# Shaping a minibinder against a Single Cache domain protein

The starting design is a helical minibinder of 72 residues. Its second and third helices, and the loop between them, lie against the target, a Single Cache domain-containing protein from Holophagaceae. All structures and outcomes here are model predictions, not experimental measurements.

Target sequence: MRNRCLIALAGLTCLASHAQGHTAAQAENVVRRAIVYAQKNGLDKLIQQTNQPNGIFHVGSGSDLYLLVIDRKGIARANGFKADIVGTNRMAIKDVDGKFYMRDLLELAKTKPSGWVDYKFANPISGKIERKSTYFEVYEDVAVCCGIYKP

Starting design: SKLTLDERFRRFREFLRRVKASGRPPTPEEKREAVRMLMAFQDNLPPNAQDDPEVMRQLEEMQDEVEELLRQ

This is the structural model for those sequences.
């Protein structure tokens, strides 16, 4: 009986962990690991390892903690969740308050080596308007980004 | 997956019309579907999207309508 209760608790713990989202430190760490990798292996290799299904930085649909690599024109170069968006314009998108958050991020990236942008996001899983923040760090001519949902 | 932005927009308007025709607030699943349709549109924006007034008008309309649905 107690082993069955422990199994149920372990299952509940997994659901709770999955539902809690991620911290700012986790997003910063994902980007830092990517930058270190790019410094050693080159930006093209980072992009490849983010986009391909078995890549080191590819997470697919199983995680909301993933890389976005975006160039100065607002074009996605890499996405660890969904490589389908590579080559699409990310700067034309605005949040529910009319904020062009990727445009704002790229403006900051012109003068700052790293930073955060806060915005609101319509979450397709919850069907609700939620707060999101994206960390960026500049590397060569791109911004290496990772976003988190703020509970 | 090979839908044009124009076809994605037309499908969204038909979806929205059906949701609103009931006279009831949208269900949680209808809210999620509206968000998915908006994201699919956004995820297919061409590199020059900001230079296309019709694409920008469609995007703004979809965003405003989804926000309205989500606040119900």

Binder helix 2 rests on target Ala122 and Pro124, and its Asp43 forms salt bridges with target Lys82 and Arg90. The loop hydrogen-bonds to target Asn89, while helix 3 runs past target Ala92, Lys94 and Val96.

Residues numbered up to 72 below are the binder's, and higher numbers are the target's. Each design is built on, and compared with, the working design, meaning the best so far.

## The loop and its flanking helices

Problem: What does Lys31Tyr + Leu45Glu do to the starting design?

Solution: It is predicted to destabilize the complex greatly and is dropped. Leu45 packs on target Ile93 and shares a backbone hydrogen bond with Asn89, whereas Lys31 only grazes Gly127. The variant cannot be placed reliably, but a charge beside Ile93 is a plausible cause.

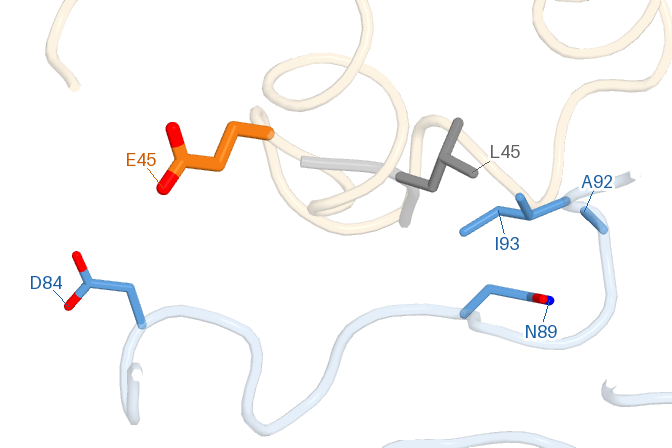
Leu45Glu, overlaid on the earlier pose near target Asn89 and Ile93, with the old side chain gray, the new one orange and target residues blue. Here and below, any dashes link polar atoms that lie close in one sampled model; a bond that most other predictions lack is treated as absent in the text.

Problem: How does Pro46Phe + Pro47Arg fare?

Solution: This design is expected to be a much weaker binder, and both prolines stay. Pro47 hydrogen-bonds through its backbone to target Asn89, which Pro46 merely brushes. No dependable pose emerges; losing both rigid residues may loosen the loop.

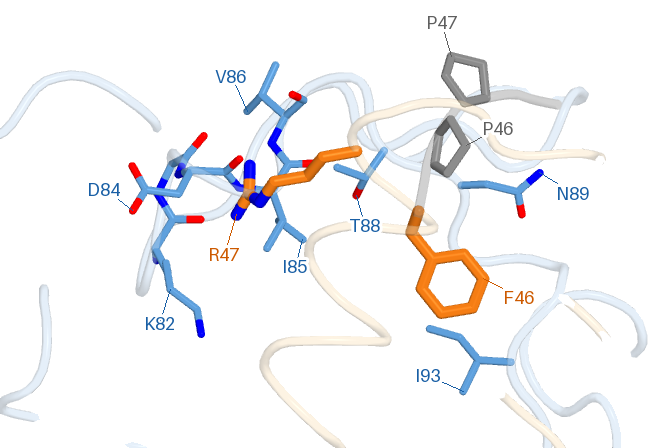
Pro46Phe + Pro47Arg, overlaid on the earlier pose near target Ile85, Asn89 and Ile93.

Problem: What follows from Lys31Arg + Glu60Gln?

Solution: The pair is predicted to weaken binding and is set aside. Arg31 packs more closely on target Gly127, but Glu60's salt bridge to Lys94 becomes a neutral hydrogen bond. The lost charge pairing may outweigh the added packing.

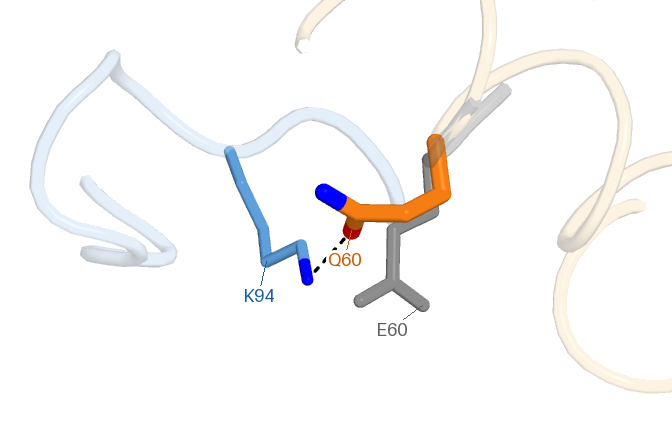
Glu60Gln beside target Lys94.

Problem: What is the effect of Arg36Asn + Asp43Leu + Leu45Trp + Leu70Phe?

Solution: The design is predicted to bind far worse and is discarded. Leucine cannot make Asp43's salt bridges, and bulky rings replace Leu45 against target Ile93 and Leu70 against Ala122, Gly127 and Ile129. With the pose uncertain, blame cannot be assigned.

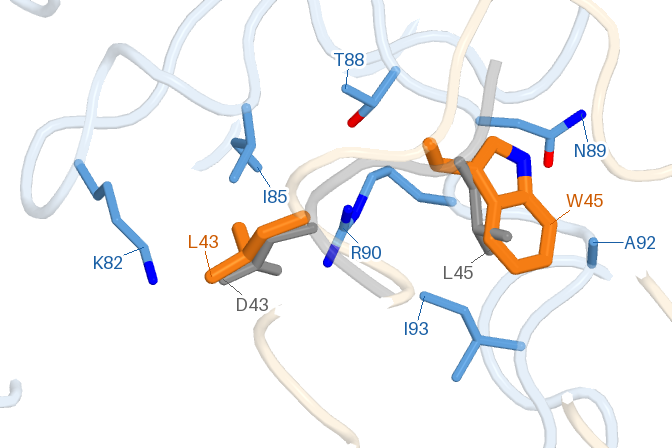
Asp43Leu + Leu45Trp, overlaid on the earlier pose near target Lys82, Arg90 and Ile93.

## Contacts along helices 2 and 3

Problem: How does Val35Glu + Pro46Leu + Glu60Ala + Gln63Asn compare?

Solution: It is predicted to weaken binding sharply, so the working design stands. No trustworthy pose results. Glu35 puts a charge where valine packs on target Ala122 and Pro124, Ala60 cannot pair with Lys94, and Asn63 may be too short to reach that lysine's backbone.

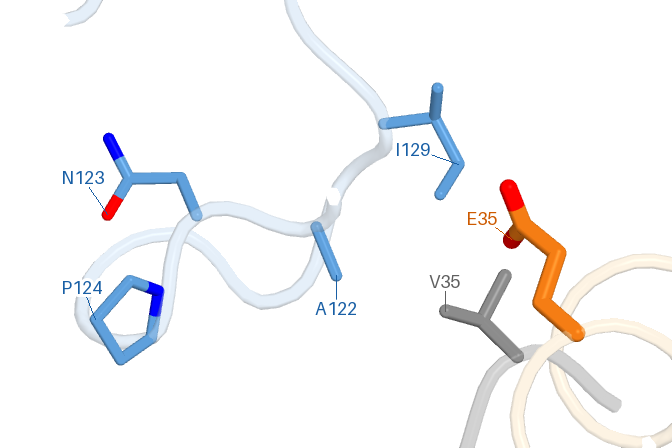
Val35Glu near target Ala122, Pro124 and Ile129.

Problem: What happens with Asp43Lys + Pro46Ala + Leu59Ala + Arg71Lys?

Solution: A much weaker binder is expected, and none of these mutations is kept. The variant finds no clear placement. Repulsion between Lys43 and target Lys82 and Arg90 is a likely contributor, since the other three positions make little or no contact.

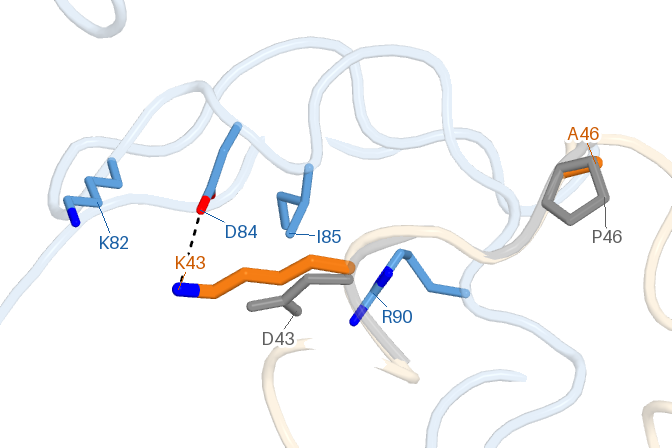
Asp43Lys + Pro46Ala near target Lys82, Ile85 and Arg90.

Problem: Where does Arg36Val + Glu67Lys lead?

Solution: It is predicted to bind worse and is not adopted. Glu67 packs on target Val96, which Lys67 hardly reaches, and position 36 loses its faint touch on Pro124. Met39 gains Ala122, but Arg32 loses Ile125 and Val35 loses Pro124, so looser packing may contribute.

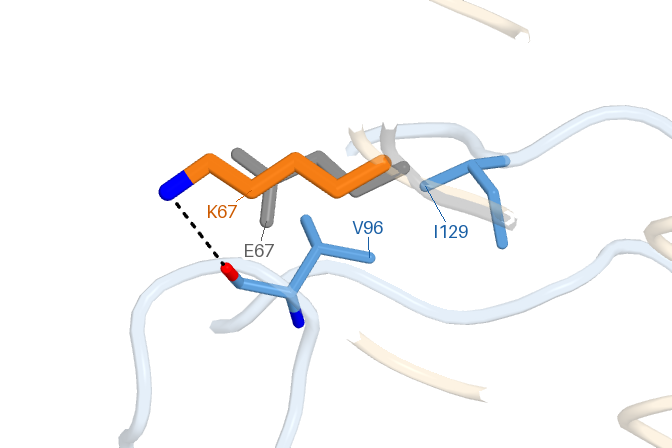
Glu67Lys near target Val96 and Ile129.

Problem: What comes of Ala49Gly + Glu67Ile + Leu70Tyr + Arg71Glu?

Solution: The set is predicted to destabilize the complex severely and is dropped. Glycine removes the methyl group resting on target Asn89, while Ile67 and Tyr70 may crowd the surface around Val96 and Ile129. Without a reliable pose, these remain guesses.

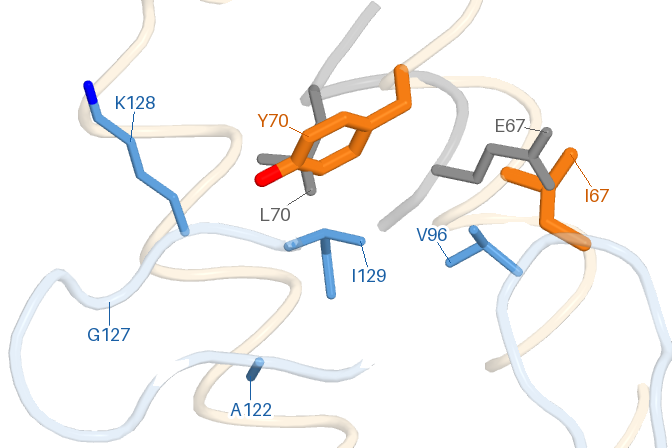
Glu67Ile + Leu70Tyr near target Val96, Ala122 and Ile129.

Problem: What does Ala49Val + Glu67Ser do?

Solution: It is predicted to strengthen binding and becomes the working design. Val49 still packs on target Asn89, and Ser67 on Val96, while Arg32 loses Ile125 and Val35 loses Pro124. These contacts do not explain the gain, though valine offers more surface and serine removes a charge beside a nonpolar residue.

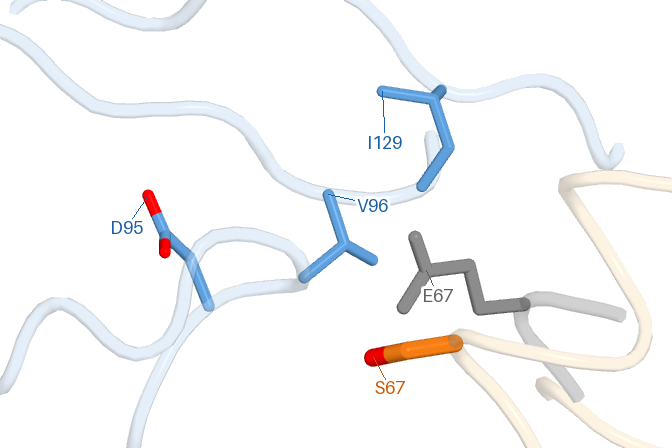
Glu67Ser near target Asp95, Val96 and Ile129.

Problem: How does Arg32Gln + Val35Leu + Gln42Val + Ser67Met fare?

Solution: It is predicted to bind much worse and is left behind, with no credible pose. Gln42 packs on target Ile93 and hydrogen-bonds through its backbone to Arg90. Valine, branched close to the backbone, could disturb that helix end, and Met67 may be too long beside Val96.

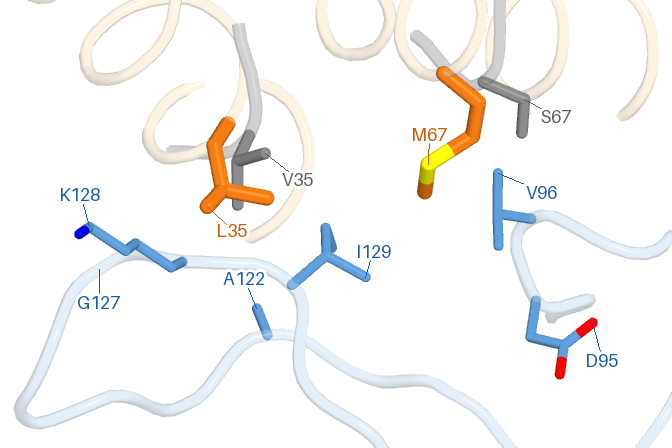
Val35Leu + Ser67Met near target Val96, Ala122 and Ile129.

Problem: What is the result of Leu45Ile + Asp64Pro?

Solution: The pair is predicted to weaken binding greatly and is discarded. Proline cannot keep Asp64's salt bridge to target Lys94 and tends to break helices. Isoleucine also reshapes the side chain facing Ile93, but the unresolved pose leaves their shares unknown.

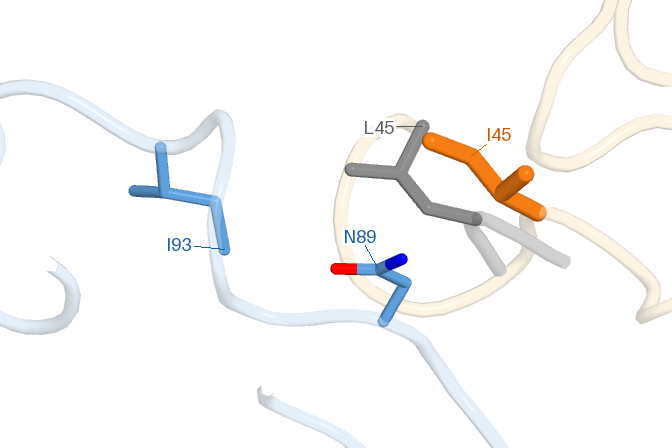
Leu45Ile, overlaid on the earlier pose beside target Asn89 and Ile93.

Problem: What about Arg32Ala + Asp43Ala + Met56Gln + Ser67Glu?

Solution: This is expected to be a far weaker binder, and the working design is unchanged. Ala43 can make no polar side-chain contact with target Lys82 or Arg90, Gln56 brings polarity to Ala92, and Glu67 returns beside Val96. Any could matter, as no firm pose is found.

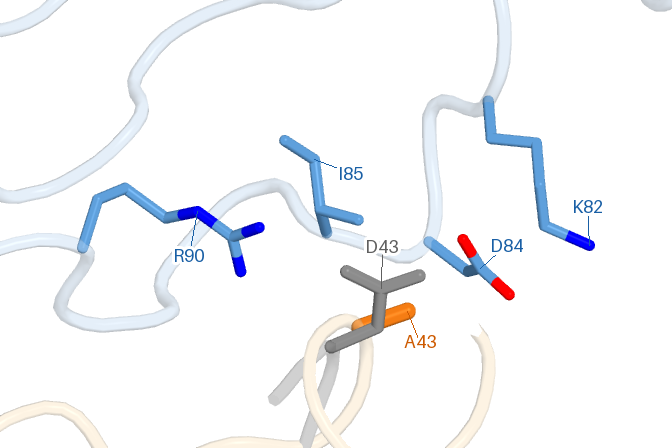
Asp43Ala near target Lys82, Ile85 and Arg90.

## The loop and the face of helix 2

Problem: How does Pro47Asp + Gln50Leu compare?

Solution: It is predicted to stabilize the complex, and both mutations are carried forward. Asp47 keeps the backbone hydrogen bond to target Asn89. Position 50 trades its own hydrogen bond to Asn89 for packing on Met91, plausibly a good hydrophobic match. Leu45 loses Ile93, but Lys31, Arg32 and Val35 gain packing on Gly127, Ile125 and Pro124, respectively.

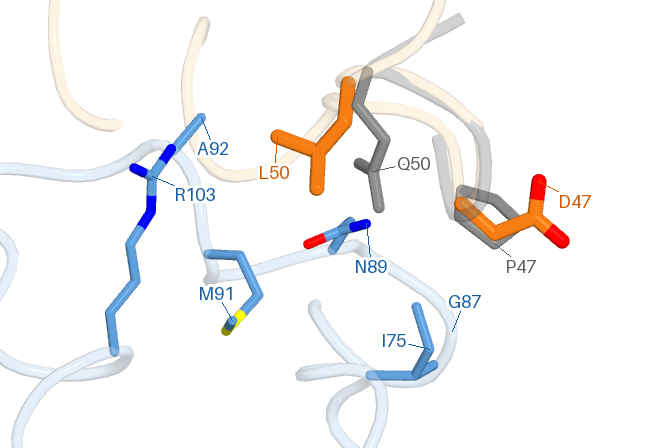
Pro47Asp + Gln50Leu near target Ile75, Asn89 and Met91.

Problem: What does Val35Tyr + Asp47Pro do?

Solution: It is predicted to bind about equally well, so the working design stays. Tyr35 leaves target Pro124, packs on Val96, Ala122 and Ile129, and hydrogen-bonds to Ala122's backbone. Pro47 still holds Asn89, Gln42 bonds to Lys94's backbone and Leu70 gains Val96. Lys31 and Arg32 lose their packing on Ile125 through Gly127, perhaps cancelling the gains.

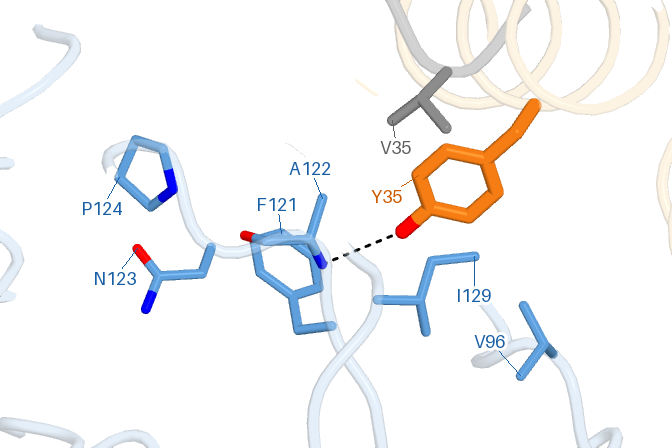
Val35Tyr among target Val96, Ala122, Pro124 and Ile129.

Problem: What follows from Val35Tyr + Asp43Asn?

Solution: The pair is predicted to bind far worse and is not kept. Tyr35 packs as in the previous design but lacks the hydrogen bond, and Lys31 and Arg32 again lose their packing. Asn43 stays on target Ile85 but exchanges the salt bridges for a hydrogen bond to Arg90. Together, these losses may account for the drop.

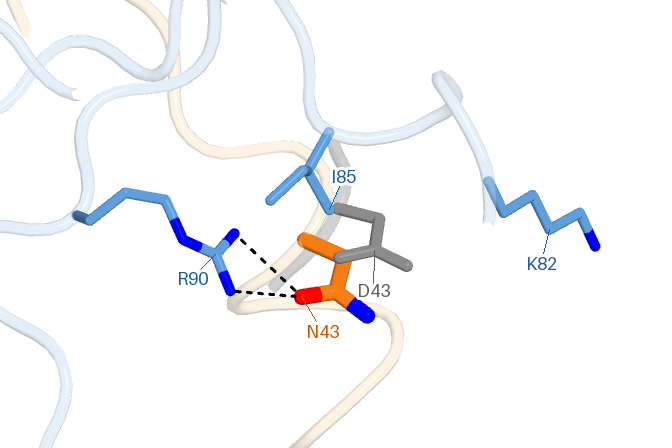
Asp43Asn near target Lys82, Ile85 and Arg90.

Problem: How does Val35Tyr + Met39Gln + Asp43Asn + Asp47Pro fare?

Solution: It is expected to be a stronger binder and becomes the working design. Tyr35 has both its packing and its hydrogen bond to target Ala122, Asn43 bonds to Arg90, and Pro47 holds Asn89. Gln39 gives up methionine's packing on Pro124 and only skims Phe121 and Ala122. Leu45 regains Ile93 and Leu70 gains Val96, while Lys31 and Arg32 lose their packing. Only Gln39 and Pro47 distinguish this from the previous design, so the cost of neutralizing position 43 apparently depends on context.

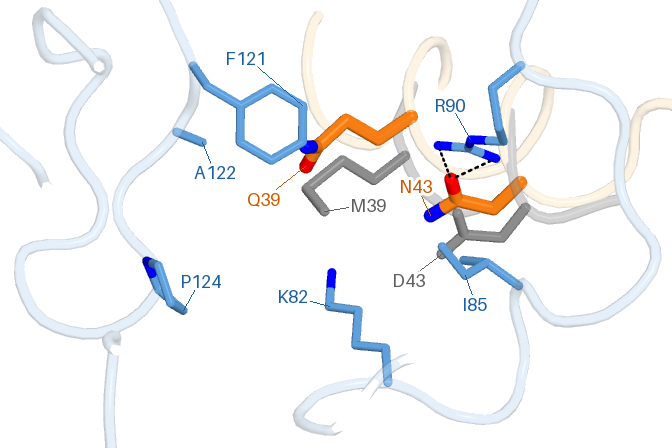
Met39Gln + Asp43Asn near target Lys82, Arg90, Phe121 and Ala122.

## What this target wants

The best design overall carries Val35Tyr + Met39Gln + Asp43Asn + Ala49Val + Gln50Leu + Glu67Ser. It is predicted to bind far better than the start, with a confidently modelled interface.

Final design: SKLTLDERFRRFREFLRRVKASGRPPTPEEKREAYRMLQAFQNNLPPNVLDDPEVMRQLEEMQDEVSELLRQ

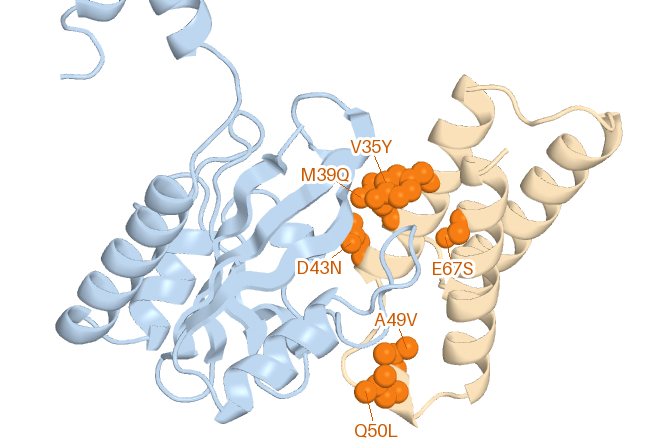
The final complex, with the target pale blue, the binder pale orange and side chains that differ from the start as orange spheres.

The predictions favor a loop whose backbone holds target Asn89 from positions 45 and 47, with hydrophobic side chains around it: Leu45 on Ile93, Val49 on Asn89 and Leu50 on Met91. On helix 3, they favor Met56 and Leu59 against Ala92, acidic Glu60 and Asp64 around Lys94, Gln63 bonding to the target backbone, and a small Ser67 with Leu70 at Val96.

On helix 2, Gln42 holds Arg90 and Ile93, and position 43 suits aspartate or, in the right setting, asparagine facing Arg90. Tyr35 spans Val96, Ala122 and Ile129, but brings a predicted gain only alongside Gln39, Asn43 and Pro47.

The models discourage positive or nonpolar residues at 43, replacing Leu45 or Pro46, removing the acids near Lys94, large side chains at 67 and proline within helix 3. Because mutations always came in groups, these preferences are inferences from combinations.